Student: The target is flagellar protein FliT from Desulfitobacteriaceae: MGEKTAQALWQEYHFLTKEMLKFLTKQDMELFYNLMNQREHLQRLIERAPDDGFKVSPAGRNLLREIRQDSQAIIEAMQIRMGSSKRQHQVSKAYGAASTTAVSQMNLKR

The starting antibody Fv, with heavy (H:) and light (L:) chains each numbered sequentially, is: VH: EVQLVQSGAEVKKPGESLKISCKGSGYGTGIYWVAWVRQMPGKGLEWMGMIYPYDGDTRYSPSFQGQVTISADKSITTAYLQWSSLKASDTAMYYCARELGIGLPFFGYWGQGTLVTVSS VL: DIVMTQTPLSSPVTLGQPASISCRSSQSLLHSDGNNYLSWLQQRPGQPPRLLIYKASNRASGVPDRFSGSGAGTDFTLKISRVEAEDVGVYYCMQTLQTPYTFGGGTKVEIK

Predicted starting complex, target first:
Amino acid sequence: MGEKTAQALWQEYHFLTKEMLKFLTKQDMELFYNLMNQREHLQRLIERAPDDGFKVSPAGRNLLREIRQDSQAIIEAMQIRMGSSKRQHQVSKAYGAASTTAVSQMNLKR
Amino acid sequence: EVQLVQSGAEVKKPGESLKISCKGSGYGTGIYWVAWVRQMPGKGLEWMGMIYPYDGDTRYSPSFQGQVTISADKSITTAYLQWSSLKASDTAMYYCARELGIGLPFFGYWGQGTLVTVSS
Amino acid sequence: DIVMTQTPLSSPVTLGQPASISCRSSQSLLHSDGNNYLSWLQQRPGQPPRLLIYKASNRASGVPDRFSGSGAGTDFTLKISRVEAEDVGVYYCMQTLQTPYTFGGGTKVEIK
Repeated sequence: MGEKTAQALWQEYHFLTKEMLKFLTKQDMELFYNLMNQREHLQRLIERAPDDGFKVSPAGRNLLREIRQDSQAIIEAMQIRMGSSKRQHQVSKAYGAASTTAVSQMNLKR
Repeated sequence: EVQLVQSGAEVKKPGESLKISCKGSGYGTGIYWVAWVRQMPGKGLEWMGMIYPYDGDTRYSPSFQGQVTISADKSITTAYLQWSSLKASDTAMYYCARELGIGLPFFGYWGQGTLVTVSS
Repeated sequence: DIVMTQTPLSSPVTLGQPASISCRSSQSLLHSDGNNYLSWLQQRPGQPPRLLIYKASNRASGVPDRFSGSGAGTDFTLKISRVEAEDVGVYYCMQTLQTPYTFGGGTKVEIK
């Protein structure tokens, strides 16, 4: 993975998402937010990357499914931490739109 | 729907080894802490320890450190509790439990329990 | 280790009457995130524990509104406004602020 292919960028996005889960589960919120910012910047690169067929491959579909599931688990955890199930949808939309939009756009092109 | 399904009841003799399991439904069980809880006959609940299956990070209660091994296989979303040499005092009900949300250790999901009986 | 002390040990109650269970911790359970890391669990006869209340006062999904939790810091209370036959069992408080996680000794609720 020497160059920034769509595959390489999605693999980095997956890695950052797993690191976000790790620090969230340990309640290290400073590192969690730092990783979230890094993943947000990576999202911009993904949006501009040429399609290399990775996201429709079996490996790509599986990796993107994991990213979506992990990102949803992060959103739900943040909502529970804030203590309002009524507001969970509004807060998760704001956070989720930034972190899951690239995944949703890539899935739509299937 | 989150479900934790434990392995069946065990009848063992002192000195035998044993490994019991807790299988979680769905992808998400690998990224949540899974705890093991002991309930001796007629007694209350005791937290034995917990594991983060994704990377194997494991925490033990001091009362159980060195007495049991907690492990996991994230590829099948399963956590394990293991004895190398059972004692009669290990006779108890053993529950696994999963946290409600990531980094939110409120144990919202419980297995059905595994009864372990150790007698000669 | 954080010691959790529950009272009473046994609570015989007439159907339809309230029950109140107290839990005291040896240290504050208030985390820097503003939440109290205190749960209430119900264990019906022959069943696994069930989460009733988390964060001291939040009802878990599917828990009837006759169950309520209150308190902060070191003193916590679970109330059942009108005890029903299905509420028979043992109730535990549990702290998860720091490892080792610890339970109260349990309070048996029974119908007299």

All structures and outcomes here are computed, not measured, and may be mistaken.

What's the verdict on glutamate in place of H:Leu104?

Tutor: Unfavourable, with far weaker predicted binding. This CDR-H3 leucine rests against the target's Ala77, Ile80 and Arg81, and the variant has no reliable docking. Another negative charge may sit badly where L:Asp33 already pairs with Arg81.

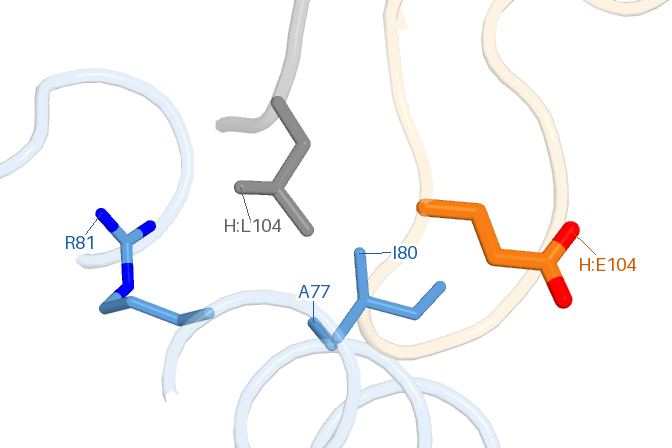
Glutamate (orange) in place of H:Leu104 (gray), overlaid on the earlier pose beside target Ala77, Ile80 and Arg81 (blue). Each close-up shows one of several predicted models, with close polar atoms joined by dashes; the discussion ignores those that don't recur across predictions.

Student: What would you expect from glutamate in place of H:Ile31?

Tutor: Probably much weaker binding. The isoleucine, in CDR-H1, lies against target Leu21, a greasy neighbour that seems ill suited to a carboxylate. No convincing complex forms.

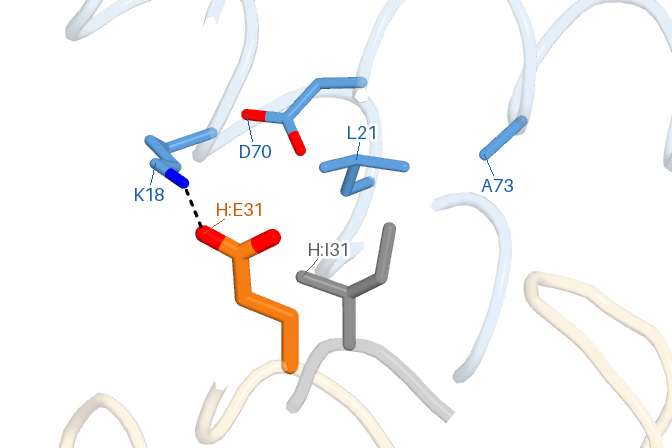
Glutamate in place of H:Ile31, near target Lys18, Leu21, Asp70 and Ala73.

Student: Say whether binding rises with arginine in place of H:Tyr27, glutamine in place of H:Leu104 and tyrosine in place of L:Asn35.

Tutor: It doesn't; predicted binding falls sharply. H:Tyr27 contacts target Glu66 and Gln69 and hydrogen-bonds to Asp70, while L:Asn35 bonds to Arg81's backbone near the leucine's patch. Without a dependable pose, no single replacement can be blamed.

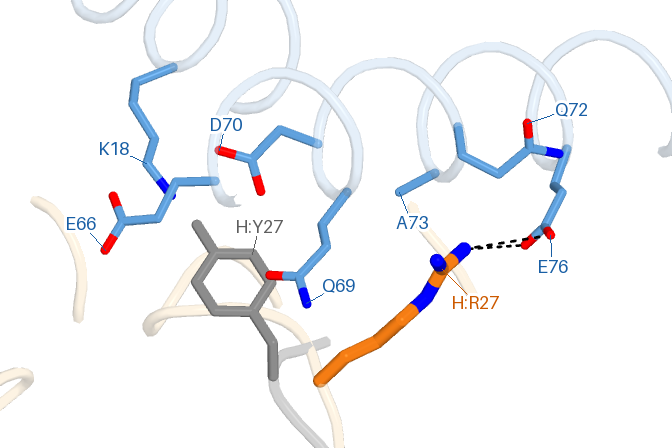
Arginine in place of H:Tyr27, near target Glu66, Gln69 and Asp70.

Student: What's the verdict on phenylalanine in place of H:Tyr54?

Tutor: Strongly unfavourable in the prediction. This CDR-H2 tyrosine leans on target Lys18. Removing just its hydroxyl leaves the docking uncertain, which that contact doesn't explain.

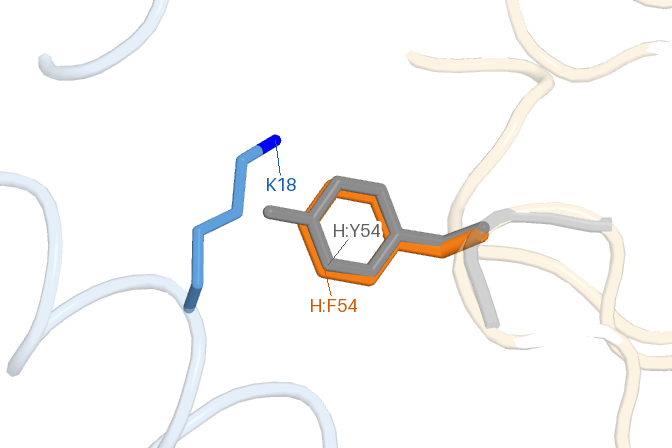
Phenylalanine in place of H:Tyr54, overlaid on the earlier pose beside target Lys18.

Student: What would phenylalanine in place of both H:Tyr27 and H:Tyr52, with arginine in place of H:Tyr54, do to binding?

Tutor: Probably weaken it greatly. H:Tyr27 loses the hydroxyl that can bond to target Asp70, H:Tyr52 changes beside Thr25, and arginine brings like charge toward Lys18. Any could contribute, and no clear pose emerges.

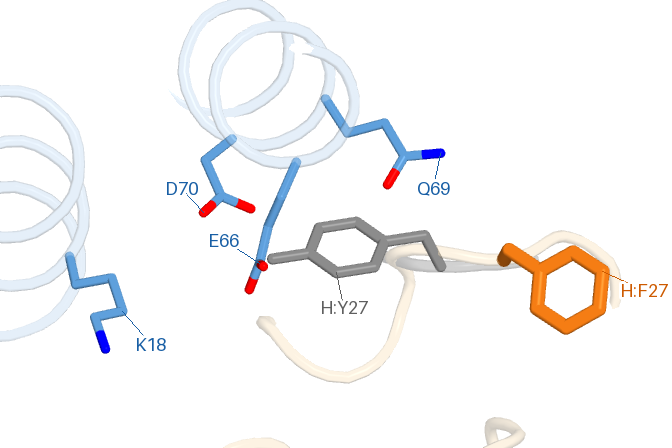
Phenylalanine in place of H:Tyr27, near target Glu66, Gln69 and Asp70.

Student: Does binding rise with phenylalanine in place of H:Tyr52, glutamine in place of H:Tyr54 and tyrosine in place of H:Leu104?

Tutor: No, it is predicted to drop steeply. Packing against target Thr25, Lys18 and the Ile80 patch is altered all at once, and the binder can't be placed reliably. The starting design remains the incumbent.

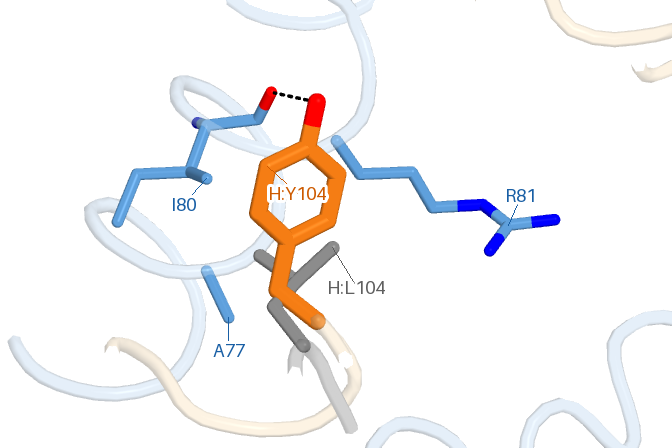
Tyrosine in place of H:Leu104, near target Ala77, Ile80 and Arg81.

Student: What's the verdict on asparagine in place of H:Tyr52?

Tutor: Favourable: predicted binding improves. Where the ring pressed against target Thr25, the smaller amide hydrogen-bonds to it. H:Asp55 also gains a salt bridge to target Lys26, though L:His31 loses its bond to Gln27. A compact polar residue may let CDR-H2 settle better. This becomes the incumbent.

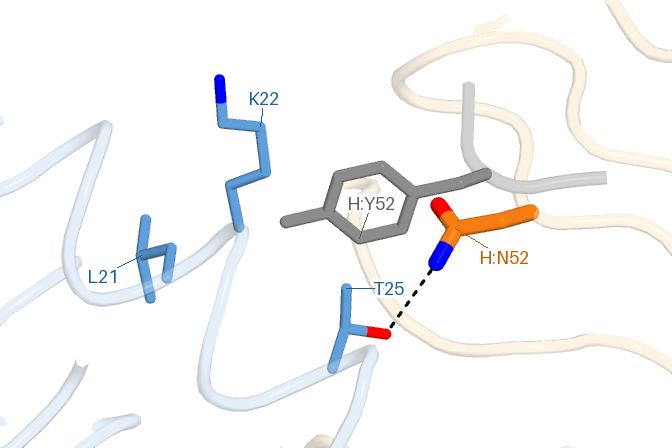
Asparagine in place of H:Tyr52, near target Leu21, Lys22 and Thr25.

Student: What would you expect from asparagine in place of L:Asp33?

Tutor: Probably a large loss of binding. The CDR-L1 aspartate forms a salt bridge with target Arg81, whereas the neutral amide finds no lasting partner. The binder shifts, losing H:Trp33's bond to Thr25 and the bridges from H:Asp55 and H:Asp57 to Lys26. Arg81 seems to need an acidic partner.

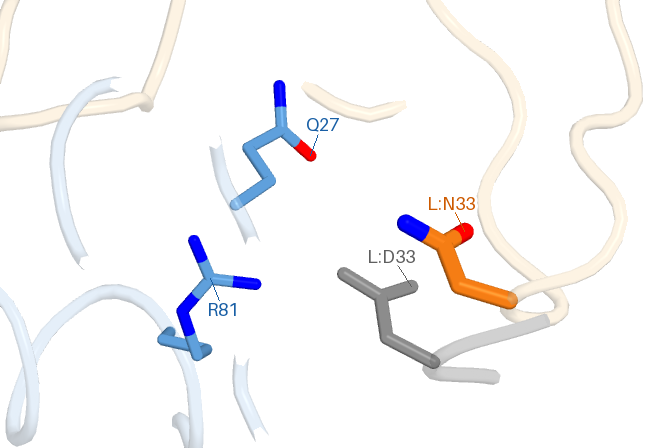
Asparagine in place of L:Asp33, near target Gln27 and Arg81.

Student: Say whether glycine in place of H:Asn52 raises binding.

Tutor: It doesn't; modelled binding is far lower. Glycine has no side chain to bond with target Thr25 and may loosen the loop. The docking becomes unreliable.

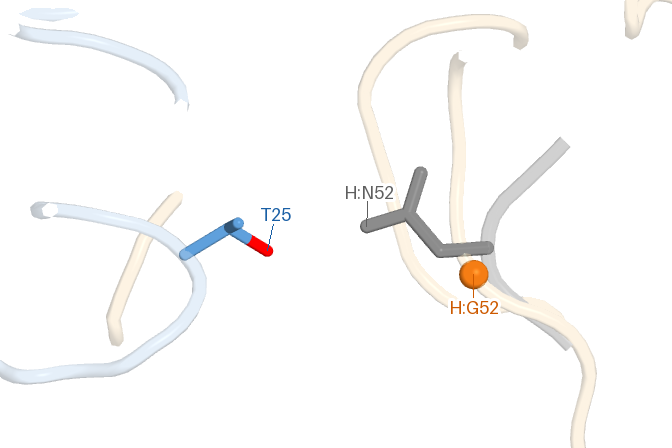
Glycine in place of H:Asn52, overlaid on the earlier pose beside target Thr25.

Student: And the verdict on arginine in place of H:Asn52?

Tutor: Unfavourable, with much weaker computed binding and no settled pose. The amide that bonds to target Thr25 gives way to a long cation, perhaps too bulky and too near Lys22 and Lys26.

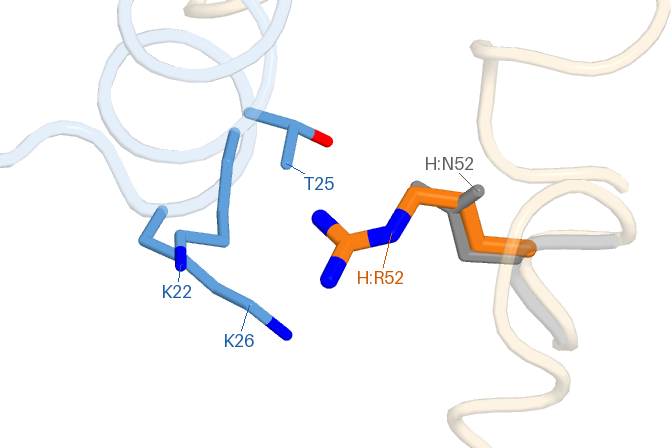
Arginine in place of H:Asn52, overlaid on the earlier pose beside target Lys22, Thr25 and Lys26.

Student: What would tyrosine in place of H:Ile31 do to binding?

Tutor: Probably strengthen it. Both residues contact target Leu21 and Thr25, but the broader ring may cover them better. L:His31 regains its bond to Gln27, while H:Trp33 and H:Asn52 lose theirs to Thr25 and H:Ile102 leaves Ala73, so the contacts don't fully explain the gain. The tyrosine joins the incumbent.

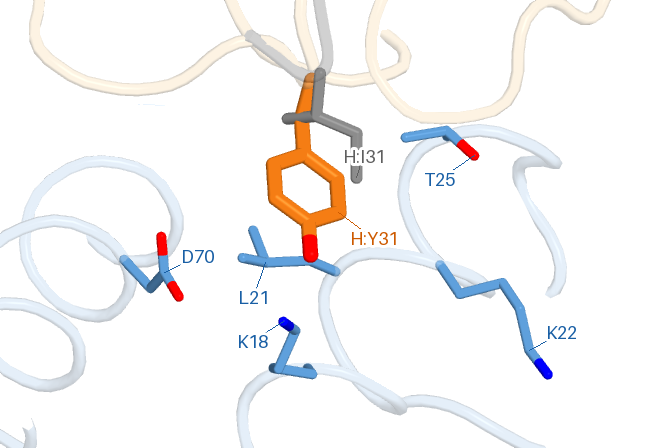
Tyrosine in place of H:Ile31, near target Leu21, Lys22 and Thr25.

Student: Say whether binding rises with valine in place of H:Ile102, glutamate in place of H:Leu104 and asparagine in place of L:Asp33.

Tutor: It does, in the prediction, and all three are carried forward. Valine keeps the contacts with target Leu24 and Thr25 and adds Leu21. Glutamate retains leucine's packing against Ala77, Ile80 and Arg81 and adds a salt bridge to Arg81, which L:Asn33 only grazes. H:Tyr31 reaches Lys22 and H:Phe106 reaches Ile80, though the bonds from H:Gly103 to Arg81 and L:His31 to Gln27 disappear.

The glutamate and asparagine each fare badly alone in earlier steps. Together they may hand Arg81 from one acid to another, avoiding having two or none. That is an inference, since the valine and the background also differ.

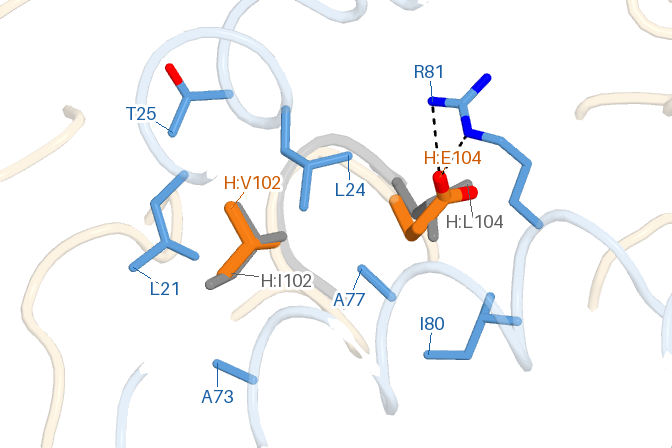
Valine in place of H:Ile102 and glutamate in place of H:Leu104, near target Leu21, Leu24, Thr25, Ile80 and Arg81.

Student: What's the verdict on arginine in place of H:Tyr54, tryptophan in place of H:Gly101 and histidine in place of L:Tyr37?

Tutor: Unfavourable, with far weaker binding expected. The originals only brush the target: H:Tyr54 at Lys22, H:Gly101 at Glu76 and Ile80, and L:Tyr37 at Gln27 and Arg81. Crowding or charge repulsion is plausible, but there is no trustworthy pose to judge from.

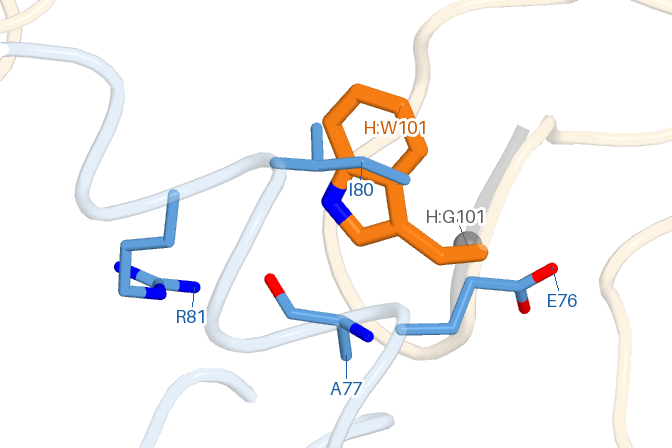
Tryptophan in place of H:Gly101, overlaid on the earlier pose beside target Glu76, Ala77, Ile80 and Arg81.

Student: What would you expect from tyrosine in place of H:Asn52?

Tutor: Probably much weaker binding. The asparagine now scarcely meets target Thr25, yet restoring the ring leaves the docking unresolved. Its modest size may matter more than its direct contact.

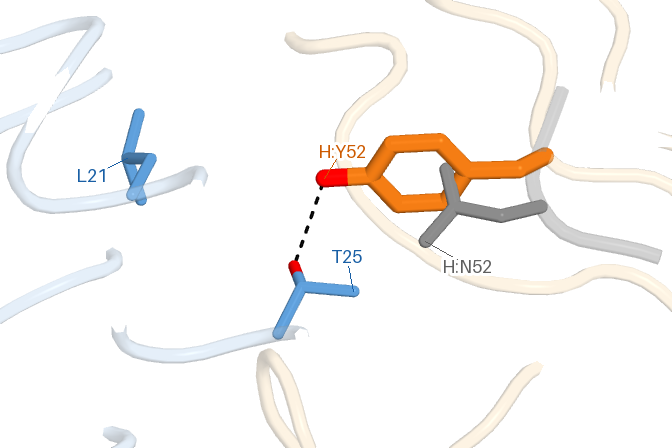
Tyrosine in place of H:Asn52, near target Leu21 and Thr25.

Student: Does binding rise with valine in place of H:Thr29, lysine in place of H:Arg98 and tryptophan in place of L:Tyr54?

Tutor: No, computed binding falls a long way. Valine, like threonine, only skims the target around Asp70, and lysine loses arginine's faint contact with Glu76. Tryptophan still meets Ile80 from the framework, but neighbouring L:Lys55 loses its bond to Arg81's backbone. These small changes don't clearly explain so large a drop.

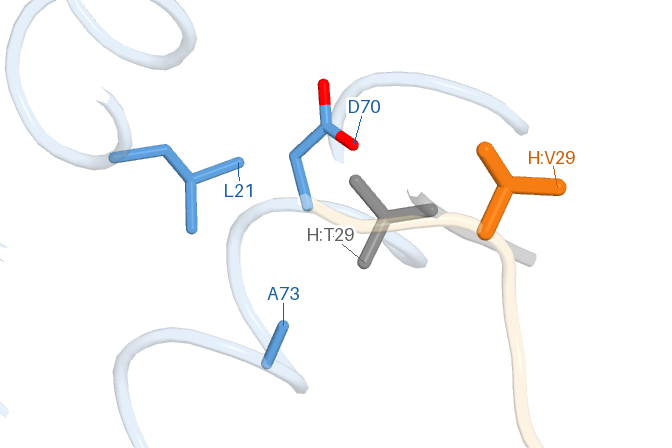
Valine in place of H:Thr29, near target Leu21, Asp70 and Ala73.

Student: What's the verdict on alanine in place of H:Gly28, tyrosine in place of H:Gly101 and glutamate in place of H:Val102?

Tutor: Unfavourable, with far weaker predicted binding in a different pose. Valine's contacts with target Leu21, Leu24 and Thr25 give way to glutamate lying against Met29, bonding to Tyr33 and pairing with Arg81. Where both glycines made only glancing contact, alanine meets target Tyr33 and tyrosine holds nothing steadily. Charge may be unwelcome on the leucine patch, though this step doesn't isolate it.

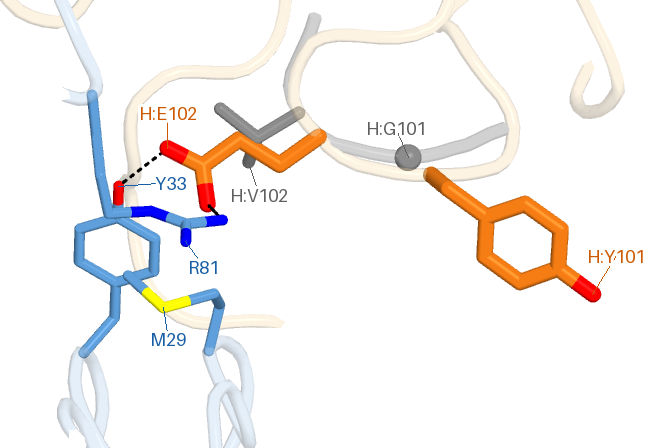
Glutamate in place of H:Val102 and tyrosine in place of H:Gly101, with the old binder overlaid on the new pose and target Met29, Tyr33 and Arg81 drawn.

Student: Which design is best overall?

Tutor: The incumbent with H:Tyr31, H:Asn52, H:Val102, H:Glu104 and L:Asn33, predicted to bind far better than the start: VH: EVQLVQSGAEVKKPGESLKISCKGSGYGTGYYWVAWVRQMPGKGLEWMGMINPYDGDTRYSPSFQGQVTISADKSITTAYLQWSSLKASDTAMYYCARELGVGEPFFGYWGQGTLVTVSS VL: DIVMTQTPLSSPVTLGQPASISCRSSQSLLHSNGNNYLSWLQQRPGQPPRLLIYKASNRASGVPDRFSGSGAGTDFTLKISRVEAEDVGVYYCMQTLQTPYTFGGGTKVEIK

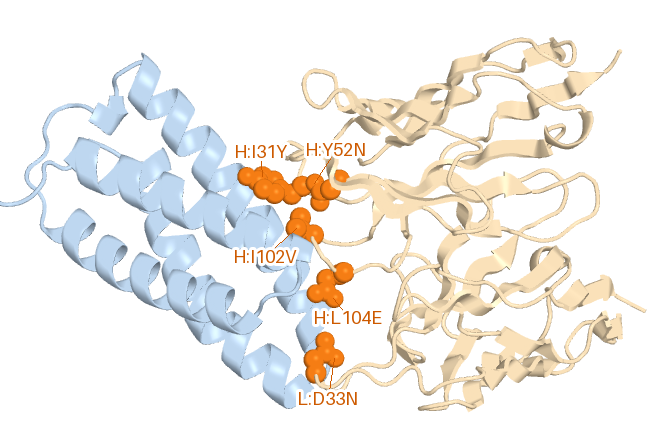
The final complex, with the target pale blue, the binder pale orange and side chains differing from the start as orange spheres.

Student: What does this target want from a binder?

Tutor: The predictions favour uncharged packing on the target's Leu21, Leu24 and Thr25, shared between aromatic H:Tyr31 and aliphatic H:Val102. They also favour hydrophobic cover for Ile80, from H:Leu100, H:Phe106 and L:Tyr54.

Around these patches, they favour acids facing the target's bases: H:Asp55 and H:Asp57 for Lys26, and apparently just one for Arg81, here H:Glu104 alongside neutral L:Asn33. Hydrogen bonds complete the interface, from H:Tyr32 to Glu76, from H:Gly103's backbone to Gln27, and from H:Trp33, L:Asn35 and L:Lys55 to the target's backbone.

They favour keeping H:Tyr54 and the compact, polar H:Asn52. They disfavour glutamate at H:31, glycine or bulky residues at H:52, and changing the charge beside Arg81 without compensating nearby.